User: What surface does this minibinder cover on the probable ECF-like sigma factor SigE from Lentisphaera?

The target, possibly a single domain: MDNDSQERFVILLGQVQPDLRRYIYSLCHNTGDTEDIFQETSLALWRKFDSYDKSQPFLNWAFRFAYFEVMKFREKAKKRQILSEETLKLLSEECQKDQDIKKDHERFLSGCVAKLDDKEKKLVKMRYSQKMTVVKINQYFGETGKKIYRALERIRFKLYACIDKHLETEGLK

The starting binder: SSEFLKAMRAELKYEMLKGVAKESLRLRKKHGLSDREFMKLVIKMDQQVEEILDVIFEELEEMFQ

Computed backbone of the complex, before any changes:
């Protein structure tokens, strides 16, 4: 498997992970078993990715592997995995980042929202929180046509770009 | 609405997962990880992506309440 295919697999797995876990849980009704089966499913998918038919949704292909792994899990005793000390250290280092990330994100996100002017903040609250129709928002601002949709798209892009830059700065992309 | 933030979350998640792919493959090569060890690393990094996005989007929803 070449480097481009390896990167594609990691992205695809990350995109489907929540749905795939929900599917496995629906079959085994146990959180611990779901995690174990998800790990075995992910490993099987990785090893077979060269045979994946790109014309089919990856999630559908993954469901077939998950179903097989659930059935296999029901038939066999639990097997133990032994991780290298190096792998345990890597996993431990990734776990420690969670506390620092929460505090940084709260301060940073306030800064991103502060870049919106009062009109922009009000527009988002009217549409998102108060669930006003575009017609009523247009009436409030004295606007017509598609102007509100374009403003909301600009606001979304401003927030996206600000958050994306923060994630890049923190080495999270 | 939820569609406004859902689209933004999906776009940010995609960019973060590209980072996961690059870093996890780098670590796989650097440490000679087995397939099983590599998948455990990728799964953990993906879970962290979801946790970070949950924090960001829970706060963002609160700020617009």
């Amino acid at each position: 498997m070449d480097n481009d295919s390896q990167e594609r697999f990691v992205i695809l797995l990350g995109q489907v992970q929540p749905d795939l876990r929900r599917y496995i849980y629906s079959l085994c009704h146990n959180t611990g078993d779901t995690e174990d089966i998800f790990q075995e499913t992910s490993l099987a998918l990785w090893r077979k990715f060269d045979s994946y038919d790109k014309s089919q949704p990856f999630l559908n292909w993954a469901f077939r592997f998950a179903y097989f792994e659930v059935m296999k899990f029901r038939e066999k005793a639990k097997k133990r995995q032994i991780l290298s000390e190096e792998t345990l250290k890597l996993l431990s280092e990734e776990c420690q980042k969670d506390q620092d990330i929460k505090k940084d994100h709260e301060r940073f996100l306030s800064g991103c929202v502060a870049k919106l002017d009062d009109k922009e903040k009000k527009l988002v609250k009217m549409r998102y929180s108060q669930k006003m129709t575009v017609v009523k928002i247009n009436q409030y601002f004295g606007e017509t046509g598609k102007k509100i949709y374009r403003a909301l798209e600009r606001i979304r892009f401003k927030l996206y770009a600000c958050i994306d830059k923060h994630l890049e700065t923190e080495g999270l992309k | 609405s939820s569609e406004f933030l859902k689209a933004m979350r999906a776009e940010l998640k995609y960019e973060m997962l590209k980072g996961v792919a690059k870093e996890s493959l780098r670590l796989r090569k650097k440490h000679g990880l087995s397939d099983r060890e590599f998948m455990k690393l990728v799964i953990k990094m993906d879970q962290q992506v979801e946790e970070i996005l949950d924090v960001i989007f829970e706060e963002l929803e609160e700020m617009f309440q």

Expert: Its 65 residues form two helices that lie across the target's N-terminal helices and reach its middle and C-terminal regions. All structures and binding outcomes here come from computed assessments of predicted interfaces, not from measurements.

User: Binder Arg36 forms a salt bridge with target Glu40 and touches Leu43 and Gln81. What does Arg36Tyr do?

Expert: Computed binding goes down sharply. Tyrosine meets target Gln39, Leu43, Gln81 and Leu83, with a backbone hydrogen bond to Gln39, but this apparently cannot replace the charge pair.

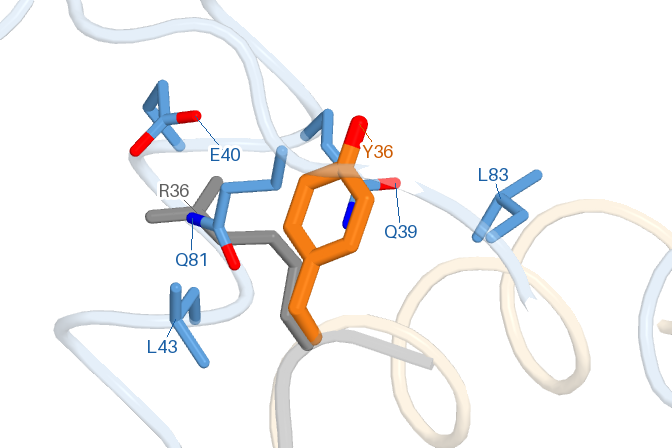
Arg36Tyr, with the old side chain gray, the new one orange, and target residues including Gln39, Glu40 and Leu43 blue. Here and below, any dashes link polar atoms that lie close in one sampled model; the text follows the consensus of the predictions, so the two can differ.

User: And Arg36Thr, at the same salt bridge?

Expert: This candidate is predicted to bind more weakly. Threonine only grazes target Leu43 and Arg47. Both replacements lose the pairing with Glu40, suggesting that arginine's reach and charge matter.

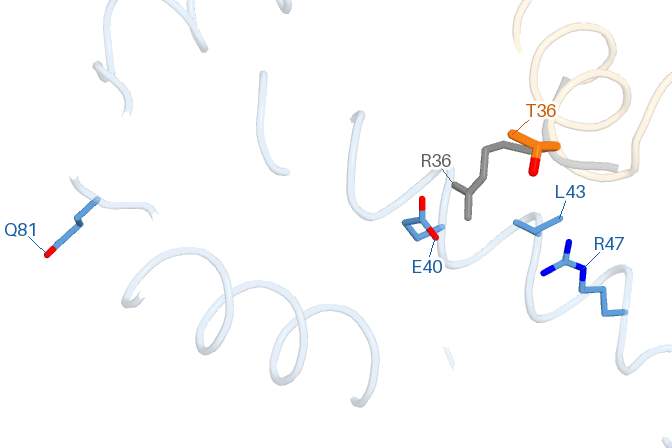
Arg36Thr beside target Glu40, Leu43 and Arg47.

User: Binder Leu12 rests against target Tyr160, Ile163 and Asp164. What about Leu12Gln?

Expert: The edit is predicted to improve binding, giving a new running best. Glutamine has no stable target partner, and some packing elsewhere disappears, so the contacts do not explain the gain.

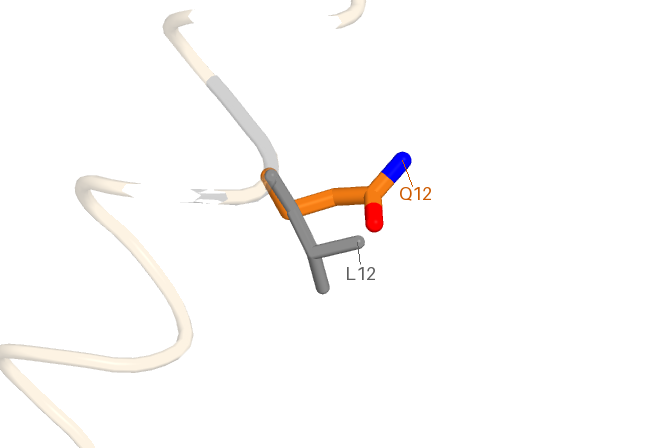
Leu12Gln, with no target residue close enough to show.

User: Binder Asp35 touches and hydrogen-bonds to target Trp46, and pairs with Arg47. How does Asp35Phe fare?

Expert: It is predicted to bind far more weakly than the running best. The ring lies against target Leu43, Trp46 and Arg47, but supplies neither the hydrogen bond nor the salt bridge, which probably accounts for the drop.

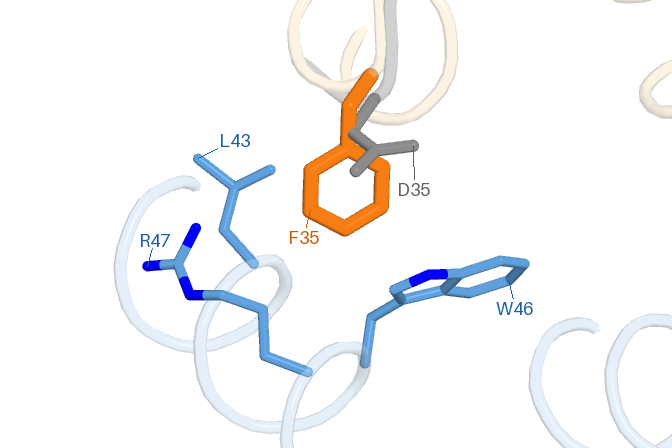
Asp35Phe among target Leu43, Trp46 and Arg47.

User: What happens with Ala21Met, where alanine touches target Glu7 and Val10?

Expert: Computed binding stays about level, so alanine remains. Methionine also reaches target Ile11, while binder Leu17 loses that contact, perhaps an even trade.

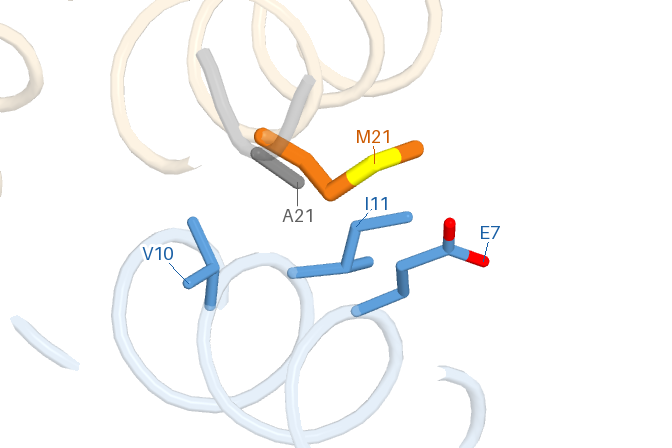
Ala21Met near target Glu7, Val10 and Ile11.

User: Binder Leu25 sits against target Gln6 and Glu7. Does Leu25Ile matter?

Expert: Predicted binding hardly moves, and the edit is not kept. Isoleucine touches the same residues, so these similarly sized hydrophobic side chains seem interchangeable here.

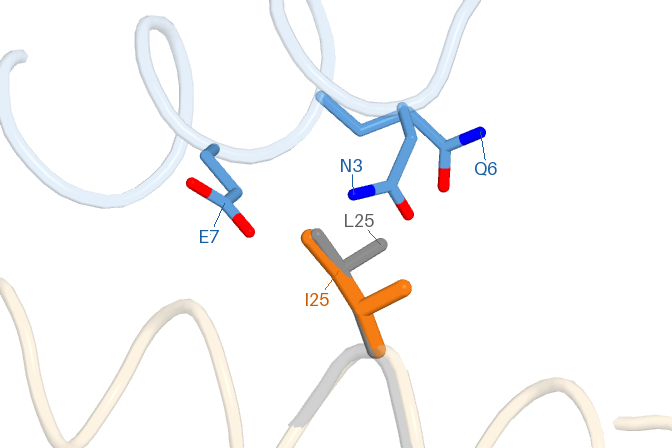
Leu25Ile with target Asn3, Gln6 and Glu7.

User: Glu50Lys reverses a charge that just brushes target Pro18. What follows?

Expert: This candidate is predicted to bind about as well, leaving the running best unchanged. Lysine finds no lasting contact, and the position is probably too peripheral for its charge to count.

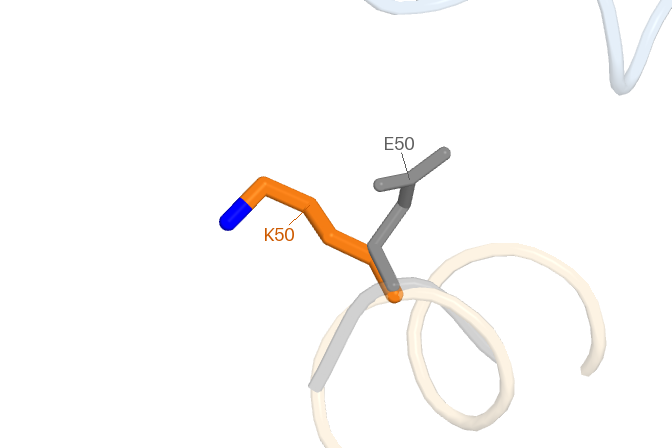
Edit Glu50Lys, with no target residue within drawing range.

User: Binder Lys13 hydrogen-bonds to the backbone of target Gly14. What about Lys13Ile?

Expert: Computed binding is essentially unchanged, and lysine stays. Isoleucine makes no consistent contact, suggesting that the hydrogen bond contributes little.

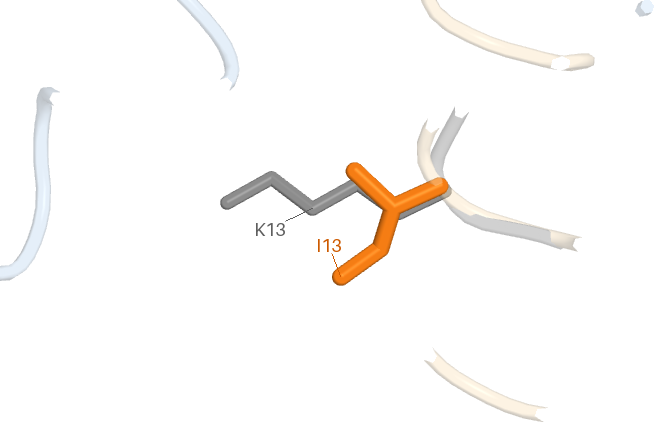
Lys13Ile, with no target residue near enough to draw.

User: How about Val42Leu with Glu59Phe? Valine touches target Val10, while the glutamate has no stable partner in the running best.

Expert: Together they are predicted to impair binding. Leucine contacts target Val10 and Leu13, and phenylalanine reaches Leu109 and Ser110. The added contacts do not explain the loss, and neither edit can be blamed alone.

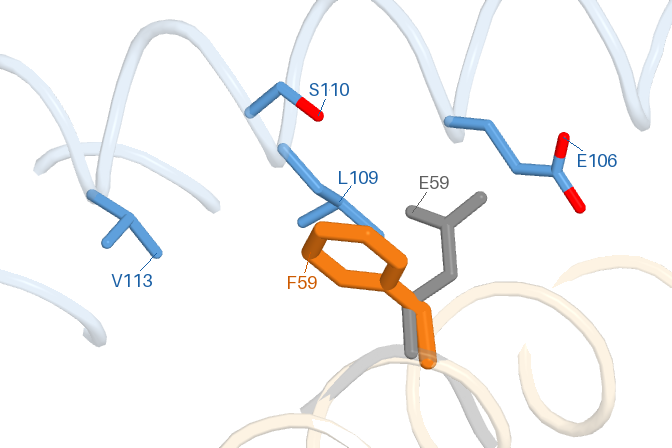
Glu59Phe beside target Glu106, Leu109, Ser110 and Val113.

User: Binder Ile43 lies against target Phe38 and Gln39. What does Ile43Val do?

Expert: It leaves predicted binding much the same and is not carried forward. Valine keeps both neighbors, so isoleucine's extra carbon appears dispensable.

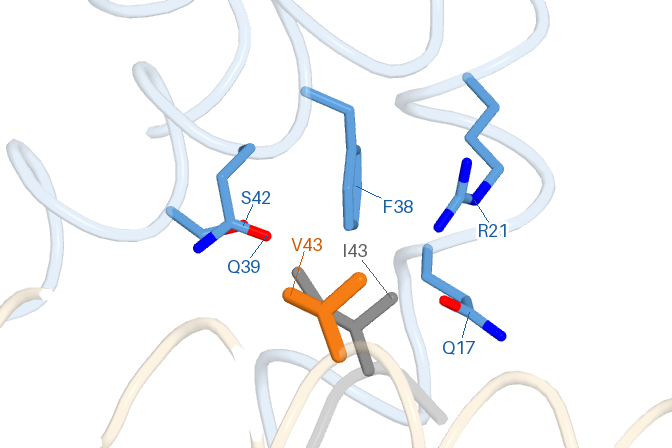
Ile43Val with target residues including Phe38 and Gln39.

User: What of Leu17Phe with Ala21Leu? Leucine touches target Ile11, Gly14 and Gln15, and alanine touches Glu7 and Val10.

Expert: Computed binding goes down steeply. The binder cannot be placed reliably, so its new contacts are unknown. Crowding against the target helix is plausible, although binder position 21 tolerates methionine and neither edit is tested separately.

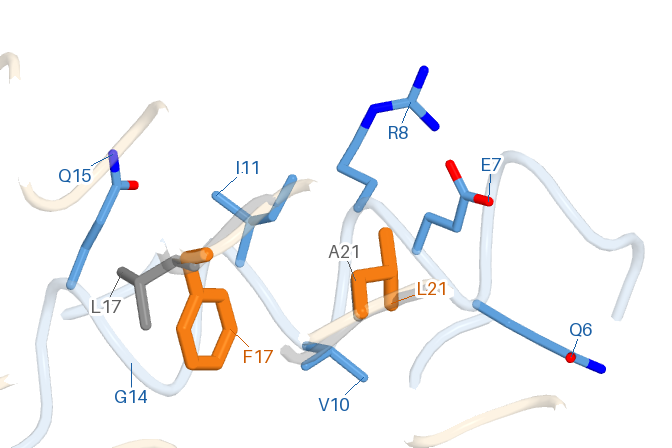
Leu17Phe and Ala21Leu overlaid on the earlier pose, near target Glu7, Val10, Ile11, Gly14 and Gln15.

User: Binder Met39 nestles among target Phe9, Ser42, Leu43 and Trp46. How does Met39Leu compare?

Expert: It is predicted to bind about equally, so methionine stays. Leucine loses target Phe9 but retains the others, which seems sufficient.

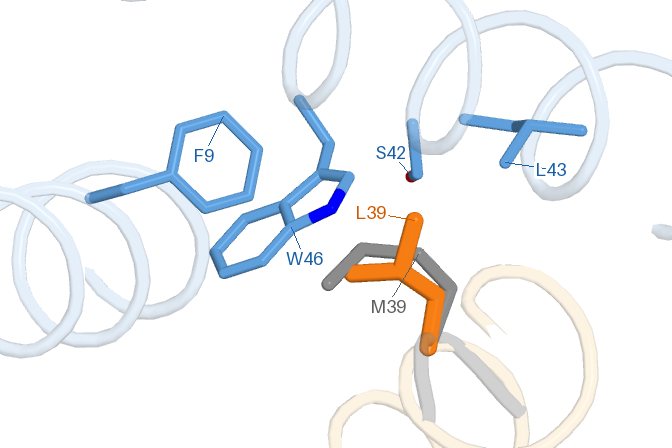
Met39Leu among target Phe9, Ser42, Leu43 and Trp46.

User: And Ser24Trp with Gln47Glu? Serine skims target Val10, and glutamine currently hydrogen-bonds to target Glu35.

Expert: The pair is predicted to impair binding. Tryptophan rests on target Val10, while the new glutamate pairs with target Arg21 but sits close to Glu35. Repulsion between the acids may contribute, though its effect cannot be separated from tryptophan's.

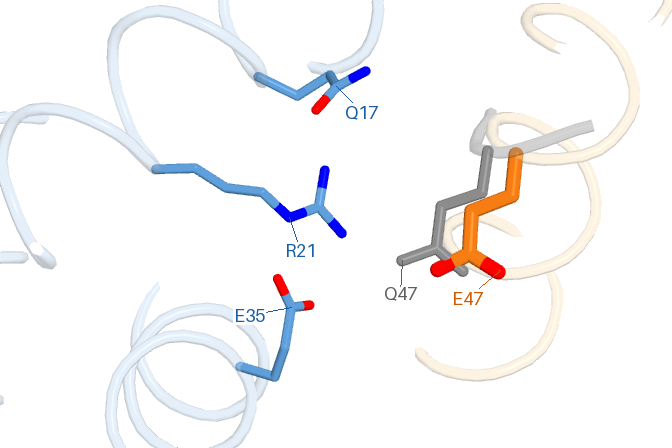
Gln47Glu near target Gln17, Arg21 and Glu35.

User: Neither binder Met8 nor Glu51 holds a target contact in the running best. What do Met8Glu and Glu51Asp do together?

Expert: Computed binding goes up, and both edits join the running best. Neither new residue engages the target steadily, but the binder shifts: its Glu23 touches target Phe108 and hydrogen-bonds to His166, and its Arg26 meets target Glu170. The benefit may be indirect and cannot be assigned to either edit.

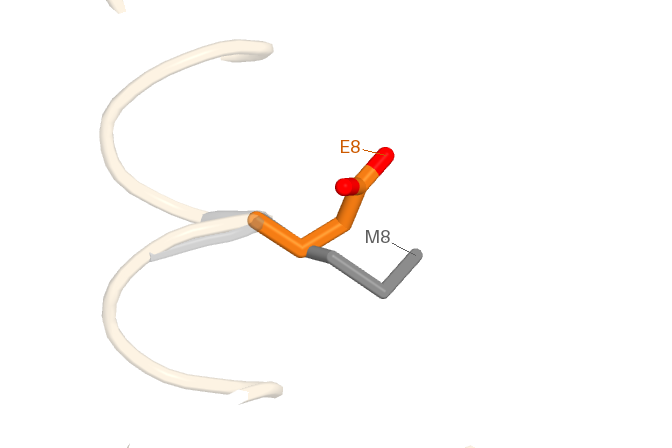
Met8Glu, with no target residue close enough to appear.

User: Binder Asp35 still engages target Trp46 and Arg47. What about Asp35Trp?

Expert: This candidate is predicted to bind much more weakly. Tryptophan merely leans on target Trp46, and the binder shifts, losing the contacts of its Glu23 and Arg26. As with phenylalanine, the missing salt bridge and hydrogen bond are the likely cause.

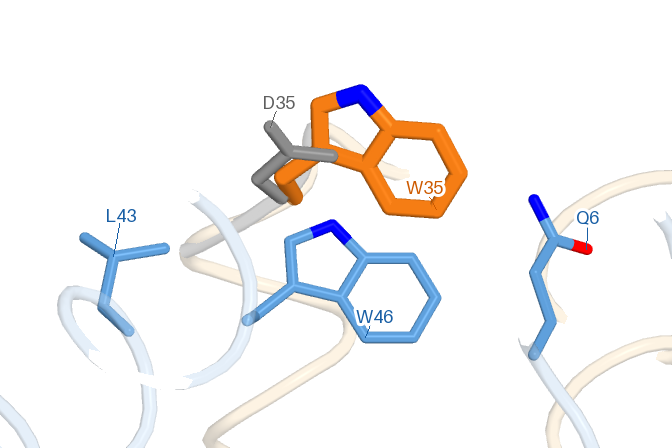
Asp35Trp beside target Gln6, Leu43 and Trp46.

User: Binder Asp46 lightly touches target Leu13, Gly14 and Gln17. What does Asp46Tyr do?

Expert: The candidate is predicted to bind more tightly and becomes the running best. Tyrosine lies against target Val10, Leu13, Gly14 and Gln17, hydrogen-bonding to the backbones of Val10 and Gly14. The pose shifts and binder Glu23 and Arg26 lose their contacts, but the tyrosine's fit along the helix probably outweighs that.

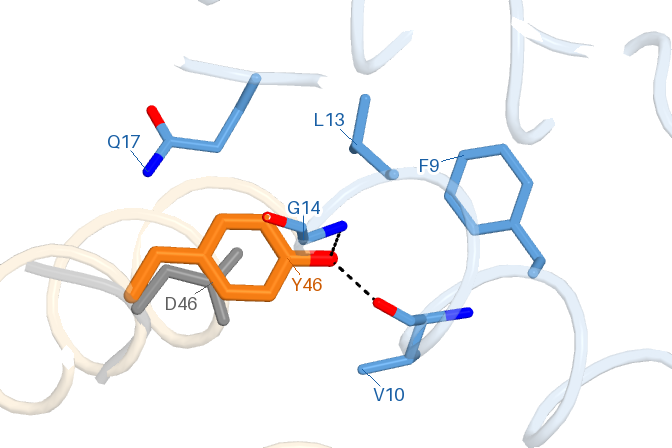
Asp46Tyr with target Phe9, Val10, Leu13, Gly14 and Gln17.

User: Which design is best overall, and what does this target want?

Expert: The best carries Met8Glu, Leu12Gln, Asp46Tyr and Glu51Asp, and is predicted to bind far more tightly than the start.

Its sequence: SSEFLKAERAEQKYEMLKGVAKESLRLRKKHGLSDREFMKLVIKMYQQVEDILDVIFEELEEMFQ

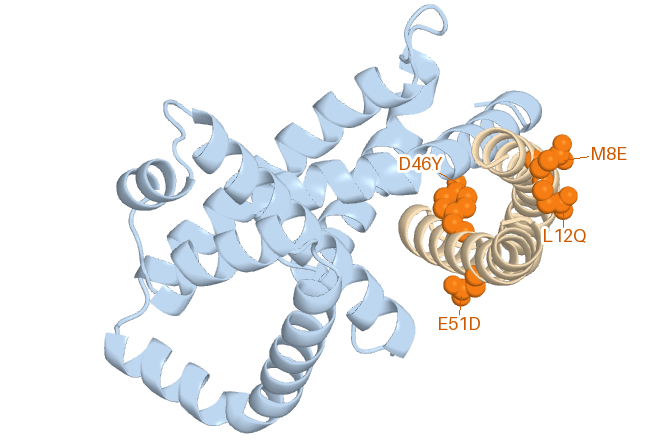
The final complex, with the target pale blue, the binder pale orange and the changed side chains as orange spheres.

Its confidently modelled interface is smaller than the starting one, centering on helical target residues from Asn3 to Arg21 and Phe38 to Arg47.

The predictions favor an acid at binder position 35 for target Trp46 and Arg47, arginine at 36 for target Glu40, and tyrosine at 46 along target Val10 to Gln17. Binder Tyr14, Leu17, Ala21, Leu25, Phe38, Met39, Val42 and Ile43 supply largely hydrophobic packing, with room for methionine at 21 and conservative swaps at 25, 39 and 43. Away from this interface, they prefer glutamine to leucine at 12.

They disfavor giving up either salt bridge, even for aromatic packing. Less certainly, because those edits come in pairs, they caution against enlarging binder positions 17 and 21 together, enlarging 42 and 59 together, or combining a bulky residue at 24 with an acid beside target Glu35.